The target was the bacterial toxin RelG: MAAYSIFLKESVRKDLESIPKSDLQRIMVRIGSLADDPRPTGCEKLSGQEKYRLRQGNYRIIYSIQDAELTIWVVKVGHRREVYRS

The starting binder was a nanobody: QVQLQESGGGLVQAGGSLRLSCAASGSISSIFEVGWYRQAPGKEREFVAAINIGGSTNYADSVKGRFTISRDNAKNTVYLQMNSLKPEDTAVYYCAVGEYFGEEFSYWGQGTQVTVSS

The two are predicted to dock like this:
């Protein structure tokens, strides 16, 4: 019922610059839907971290959830191959 | 540059309904959230409702159950359906837009007057 606030880490600005507009729209729609459902079907908690990974096409969205503050931080968006590099 | 046009305001009797529209134009691809705020004479502007690009909605407690925010992506238009209107809902209603990386709500419409008579 309570919606989470969504913030994007400033470094994500560069992540989004190279993404085609149609893919970007789908990614941003997916990010927006996290406000109502921070752990949707298909999200994966990253081992040993308070971070989650969510698929959108060939892209991965990495985010953290702060349940006490009702806050989500998107920390990385990248093509599936590039996200695993870091 | 985002431009916002509100419409649908007017005079209505208590218990009645109005639907406000906010049509967005210009550089709309960066819009993350659209909201409605209102300001009554002598009071501070207050949050009413918002809807984000993913469809998630949020409402002020004073309007929950009476107001519904929705959007039509084909028309780039957001609506505020206001039911069971009360005299305290009388205000100028403003549409506002927040972008992915901007400050909260950085573009505002000119406002549309809603007057609820008893």
């Amino acid at each position: 019922m309570a919606a989470y606030s969504i913030f994007l880490k400033e470094s994500v600005r560069k992540d989004l610059e190279s993404i085609p507009k149609s893919d970007l729209q789908r990614i941003m729609v997916r990010i927006g839907s996290l406000a109502d459902d921070p752990r949707p079907t298909g999200c994966e908690k990253l081992s040993g971290q308070e971070k989650y990974r969510l698929r959108q096409g060939n892209y991965r969205i990495i985010y953290s959830i702060q349940d006490a503050e009702l806050t989500i931080w998107v920390v990385k968006v990248g093509h599936r191959r590039e996200v695993y590099r870091s | 540059q985002v431009q916002l046009q509100e419409s649908g305001g007017g005079l209505v009797q208590a218990g009645g309904s109005l639907r406000l529209s906010c049509a967005a134009s210009g550089s709309i691809s960066s819009i993350f959230e659209v909201g409605w705020y209102r300001q009554a004479p002598g009071k501070e502007r207050e949050f009413v409702a918002a809807i984000n690009i993913g469809g998630s909605t949020n409402y002020a407690d004073s309007v929950k159950g009476r107001f519904t925010i929705s959007r039509d992506n084909a028309k780039n238009t957001v609506y505020l359906q206001m039911n069971s209107l009360k005299p305290e809902d009388t205000a100028v209603y403003y549409c506002a837009v927040g972008e992915y990386f901007g400050e909260e709500f950085s573009y505002w419409g000119q406002g549309t007057q809603v007057t609820v008579s008893s």

The site spanned a target helix bearing Met28, Val29, Gly32 and Asp36, and a strand running from Ile6 to Leu8. Binder Phe32, in CDR1, lay against target Met28 and Gly32. In CDR2, Ile53 covered target Met28 and Val29, Asn52 hydrogen-bonded to the target backbone at Gly32, and Ser56 to target Asp36. From CDR3, Phe101 reached target Leu8. Numbering is sequential along each chain, not by an antibody scheme.

All structures and effects were computed, by comparing modelled interfaces, and none was measured. Each mutant of the binder was made from, and judged against, the best design so far, called the parent.

Ile53→Thr/Gly54→Thr was predicted to be strongly deleterious. No reliable binding arrangement emerged. Binder Ile53 had supplied nonpolar surface to target Met28 and Val29, and Gly54 had skimmed the same helix. The paired threonines may have thinned the first contact and crowded the second.

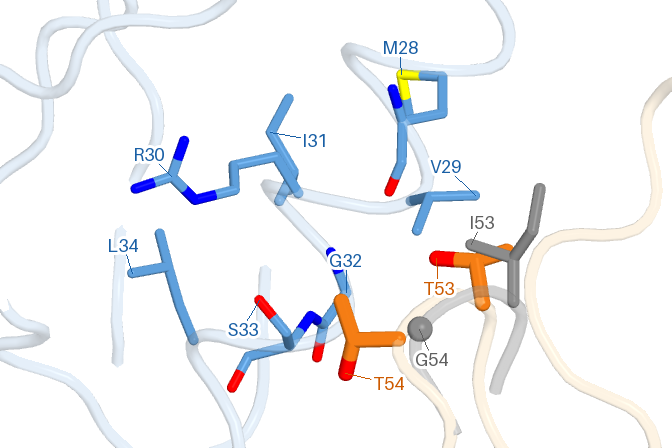
Ile53→Thr/Gly54→Thr overlaid on the parent's pose near target Met28 to Leu34, with old side chains gray, new ones orange and target residues blue. Here and below, any dashes link polar atoms that lie close in one sampled model; the text goes by what most predictions agree on, which may be fewer bonds.

Ile53→Val/Phe101→Arg gave a large predicted loss. The model could not place this mutant with confidence. Valine shortened the side chain facing target Met28 and Val29, while arginine brought charge to target Leu8, so either hydrophobic contact could have suffered.

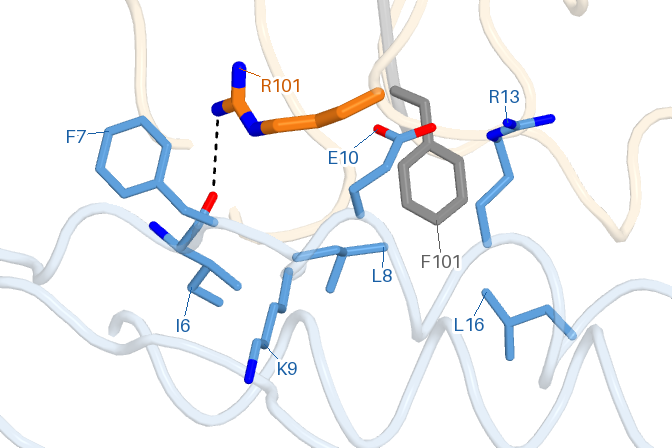
Phe101→Arg near target Leu8, Arg13 and Leu16.

Tyr100→Ile/Glu103→Arg produced a large predicted gain and became the parent. Neither original residue had touched the target consistently. In a shifted pose, Ile100 settled against target Leu8 and Met28, Arg103 lay on target Phe7, and binder Ile28 reached target Gln25 and Met28. Isoleucine suits such aliphatic neighbours and arginine can lie flat on an aromatic ring, but their contributions were not separated.

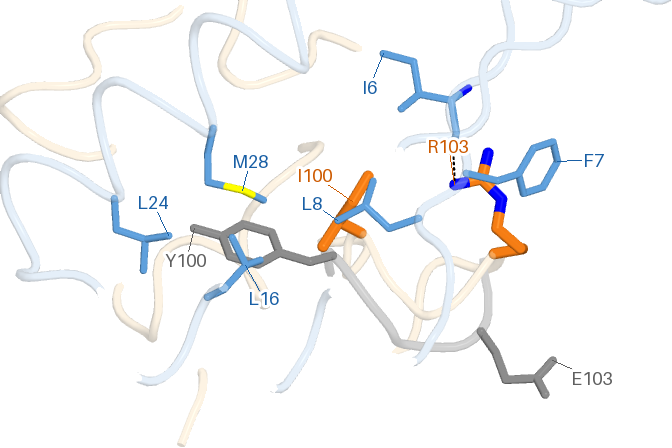
Tyr100→Ile/Glu103→Arg with target Phe7, Leu8 and Met28.

Ser29→Tyr/Arg103→Gln was predicted to be beneficial and was carried forward. Where serine had only grazed target Met28, the tyrosine spread across target Leu16, Leu24 and Met28, and binder Ile100 also reached target Ile6. Gln103 kept little hold on target Phe7, so the added hydrophobic coverage may have outweighed a weakened contact.

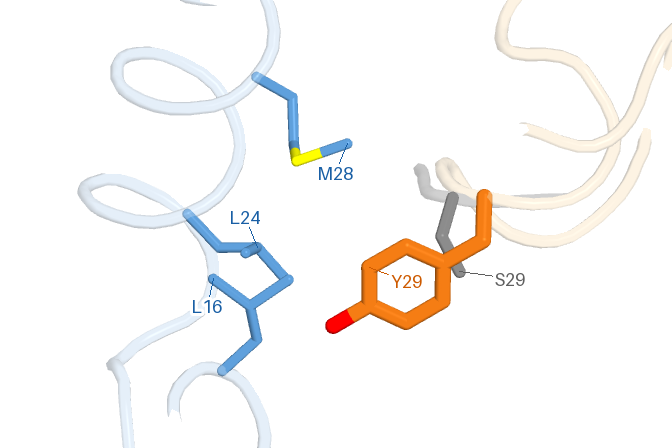
Ser29→Tyr with target Leu16, Leu24 and Met28.

For Asn58→Phe/Ile100→Trp, the prediction was a large loss. Yet Phe58 sat more firmly on target Ala3 than asparagine had, and Trp100 added a main-chain hydrogen bond with target Leu8 while exchanging target Ile6 for Leu16. Binder Phe32 gained target Ile31, and binder Ile28 left target Met28. These contacts did not readily explain the result.

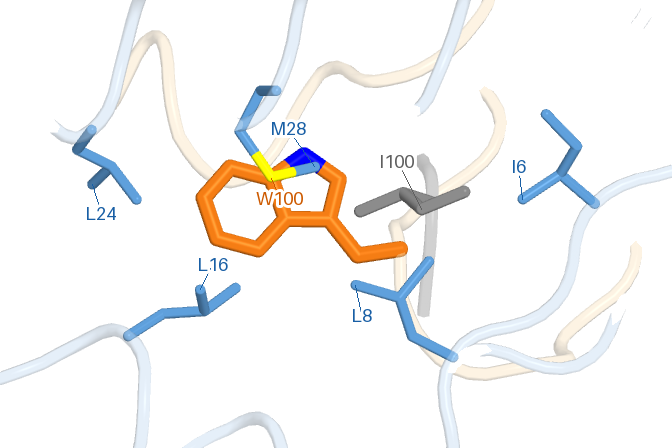
Ile100→Trp among target Ile6, Leu8, Leu16, Leu24 and Met28.

Gly54→Ala/Ser56→Thr was predicted to be neutral, and the parent stayed. The alanine fitted against target Val29, Gly32 and Ser33, while the threonine traded the hydrogen bond to target Asp36 for packing there and on Ala35. Binder Ile100 gained a main-chain bond with target Leu8, and Phe101 met target Val12. The new contacts may simply have offset the lost bond.

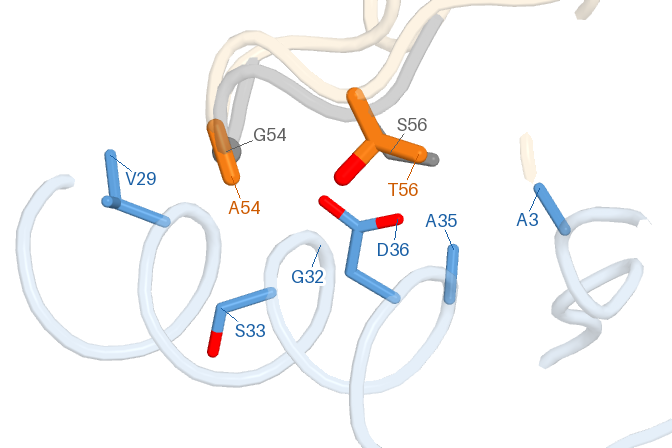
Gly54→Ala/Ser56→Thr beside target Gly32, Ser33, Ala35 and Asp36.

Tyr29→His/Ile53→Phe was strongly deleterious in the prediction. Its orientation on the target was uncertain. Histidine offered a smaller, more polar ring to target Leu16, Leu24 and Met28, and phenylalanine may have been too bulky for the place isoleucine had held on the helix.

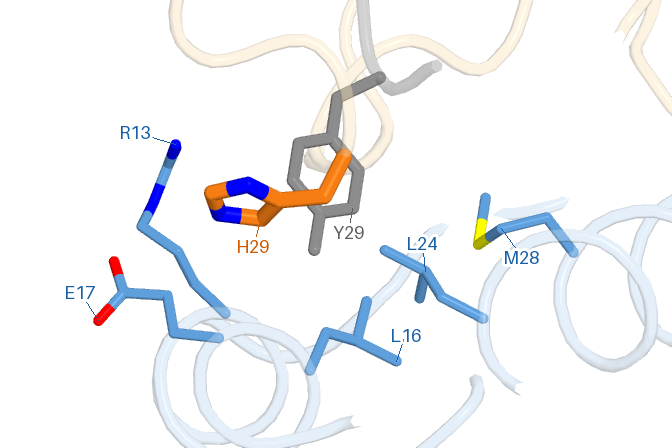
Tyr29→His near target Leu16, Leu24 and Met28.

A large predicted loss followed Tyr29→Ile/Asn52→Ala. With no dependable model, the cause could only be inferred. Isoleucine lacked the tyrosine's reach toward target Leu16 and Leu24, and the alanine side chain could not hydrogen-bond to the backbone of target Gly32.

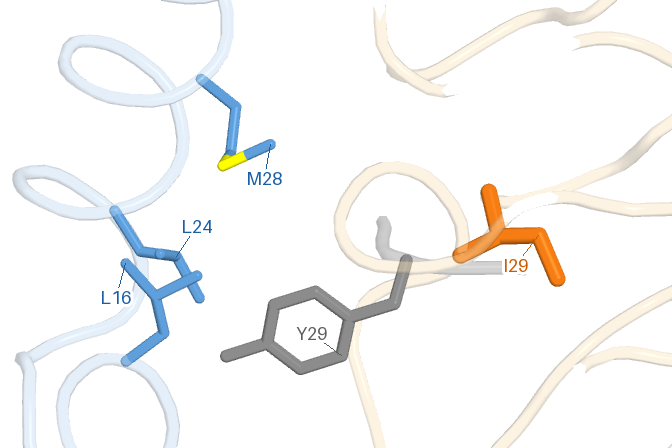
Tyr29→Ile facing target Leu16, Leu24 and Met28.

Ser56→Arg/Asn58→Ile was predicted to be highly deleterious. Arginine might have paired with target Asp36, yet no convincing complex formed. It may have been too long for a spot that accepted serine and threonine, though the loss of Asn58, which had brushed target Ala3, could also have mattered.

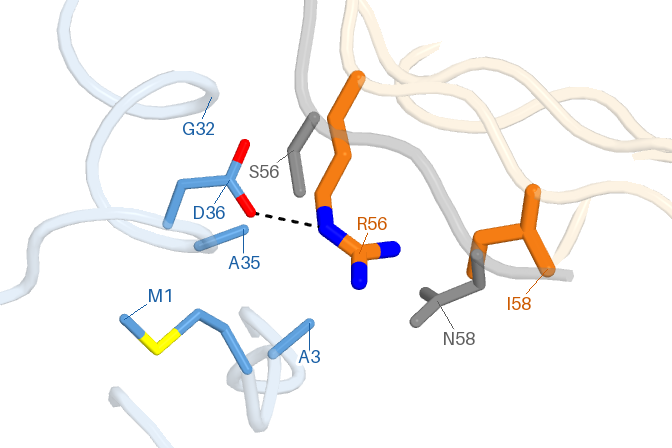
Ser56→Arg/Asn58→Ile near target Ala3, Ala35 and Asp36.

Phe32→Tyr/Asn52→Gln brought a large predicted loss. The binder's placement became unreliable, although the changes added only a hydroxyl and a methylene. Both residues had rested on target Gly32, where the absence of a side chain allows a close approach and perhaps left little room for extra atoms.

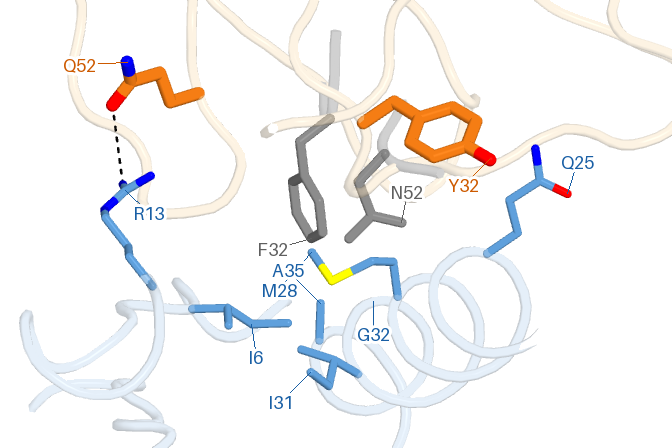
Phe32→Tyr/Asn52→Gln around target Met28, Ile31 and Gly32.

Phe32→Leu/Thr57→Ser was predicted to be strongly deleterious. No well-defined complex was obtained. Binder Thr57 had made only glancing contact with target Ala3 and Asp36, so removal of the flat ring from target Met28 and Gly32 was the likelier cause, though it was not isolated.

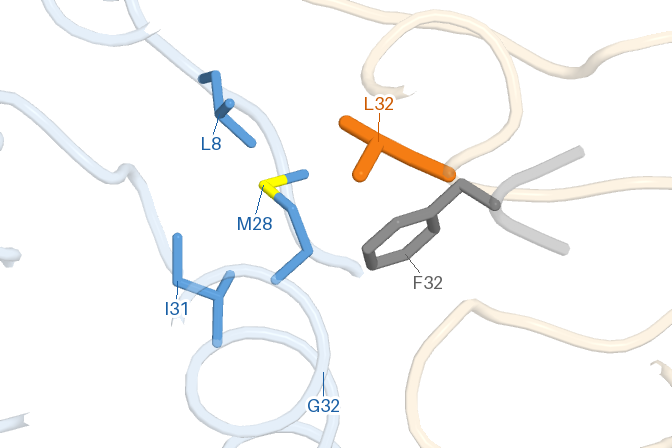
Phe32→Leu near target Leu8, Met28, Ile31 and Gly32.

Gly98→Arg/Gln103→Arg gave a predicted gain and became the parent. Position 98, previously without a steady partner, now hydrogen-bonded to the backbone of target Ile6, and the restored Arg103 lay against target Phe7 and Trp73. Binder Phe32 took up target Ile6 as Ile100 released it, Phe101 gained target Val12, and Tyr29 left target Met28. Together, the long side chains appeared to secure CDR3 along the strand.

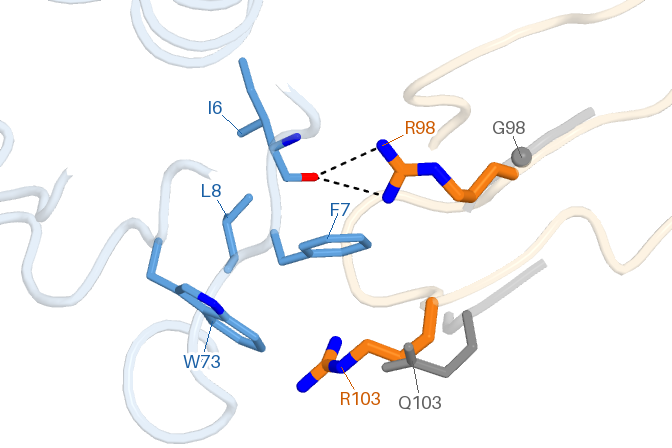
Gly98→Arg/Gln103→Arg with target Ile6, Phe7 and Trp73.

Ile100→Thr/Arg103→Glu left the prediction essentially unchanged and was not adopted. Threonine kept target Leu8 but lost Met28, while binder Phe32 gained target Leu8 and Ile53 lost target Val29. Glutamate contacted target Phe7 and Trp73 as arginine had, suggesting that positive charge was not essential there.

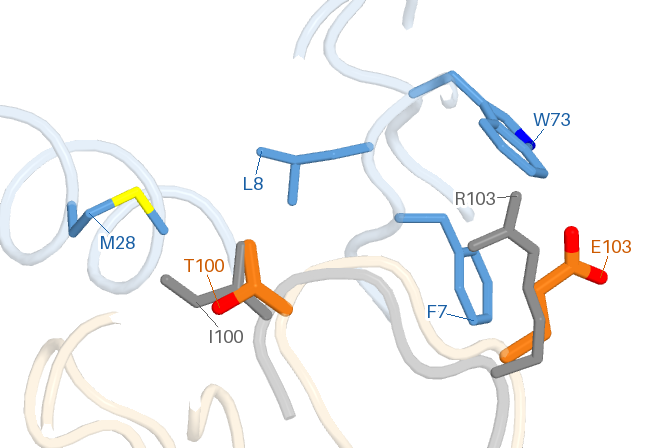
Ile100→Thr/Arg103→Glu with target Phe7, Leu8, Met28 and Trp73.

Phe32→Trp/Asn52→Phe was predicted to be severely deleterious. Tryptophan retained target Ile31 and Gly32 but lost Ile6 and Met28. Phe52 gave up the backbone hydrogen bond and only brushed target Tyr4 and Ile6. Binder Ile53 also slipped from target Val29, and Arg103 from target Phe7, as though the larger rings had displaced the nanobody.

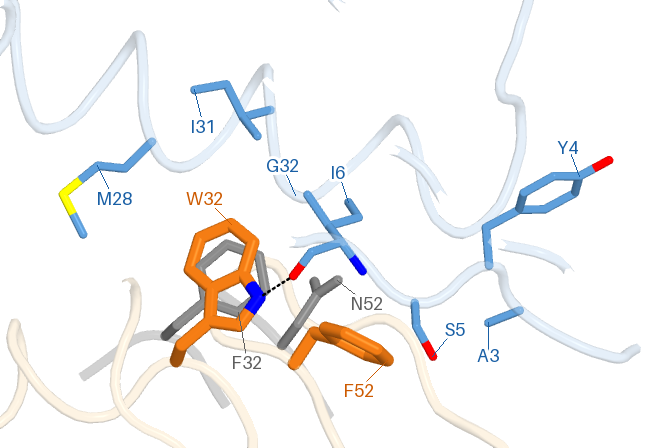
Phe32→Trp/Asn52→Phe near target Tyr4, Ile6, Ile31 and Gly32.

With Gly54→Leu/Gly102→Leu came a large predicted loss. The model found no trustworthy fit. The glycines had lain lightly against the target, residue 54 beside the helix and 102 beside Phe7, and leucines may have clashed there or restricted the loops' turns.

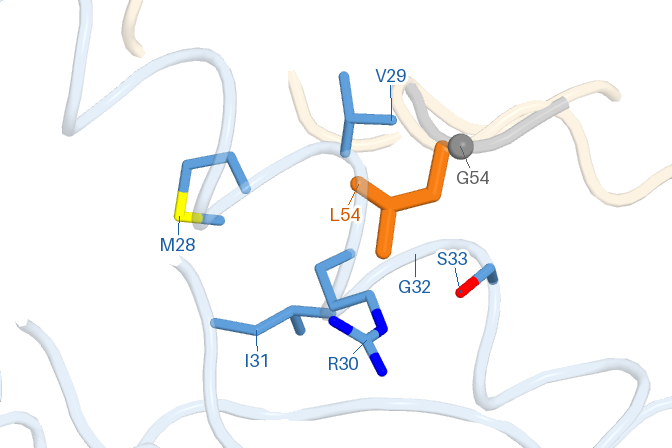
Gly54→Leu overlaid on the parent's pose beside target Met28 to Ser33.

Gly54→Leu/Ser56→Leu was predicted to be strongly deleterious. The binding geometry was left unresolved. In this parent, Ser56 hydrogen-bonded to both target Asp36 and the Gly32 backbone, which a leucine side chain could not do. Since alanine and threonine had been tolerated at these positions, excess bulk was a plausible cause.

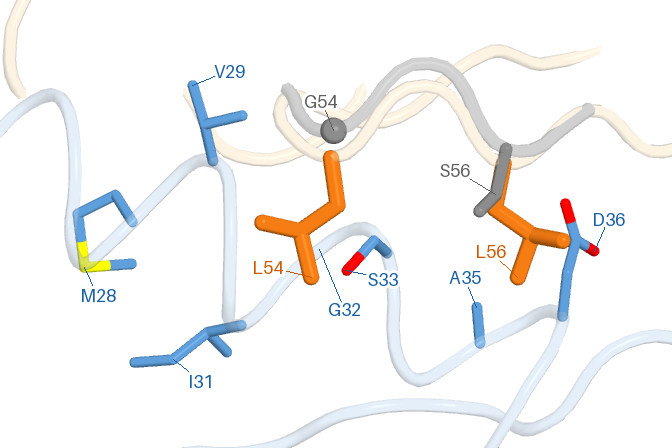
Gly54→Leu/Ser56→Leu overlaid on the parent's pose near target Gly32, Ser33 and Asp36.

The best design carried Ser29→Tyr/Gly98→Arg/Tyr100→Ile/Glu103→Arg, a large predicted gain over the start, with a confidently modelled interface: QVQLQESGGGLVQAGGSLRLSCAASGSIYSIFEVGWYRQAPGKEREFVAAINIGGSTNYADSVKGRFTISRDNAKNTVYLQMNSLKPEDTAVYYCAVREIFGREFSYWGQGTQVTVSS

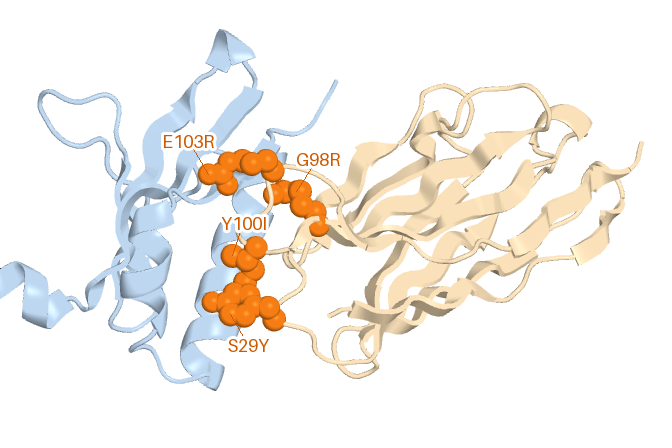
The final complex, with the target pale blue, the binder pale orange and side chains differing from the start as orange spheres.

Against the target helix, the predictions favored a close fit: binder Phe32 over target Ile6, Met28, Ile31 and Gly32, Ile53 over target Met28 and Val29, and compact hydrogen-bonding side chains at binder 52 and 56 for the target's Gly32 backbone and Asp36. In CDR3, they favored arginine at 98 for the target's Ile6 backbone, a modest branched residue at 100 on target Leu8, phenylalanine at 101 against target Leu8, Val12, Arg13 and Leu16, and a long side chain at 103 across target Phe7 and Trp73. Tyrosine at binder 29 accompanied a predicted gain when directed toward target Leu16 and Leu24.

They argued against replacing binder Phe32, Asn52 or Ile53, exceeding alanine in size at 54, or placing bulky residues at 56. Because the changes came in pairs, these preferences were inferences from combinations, not proven effects of single residues.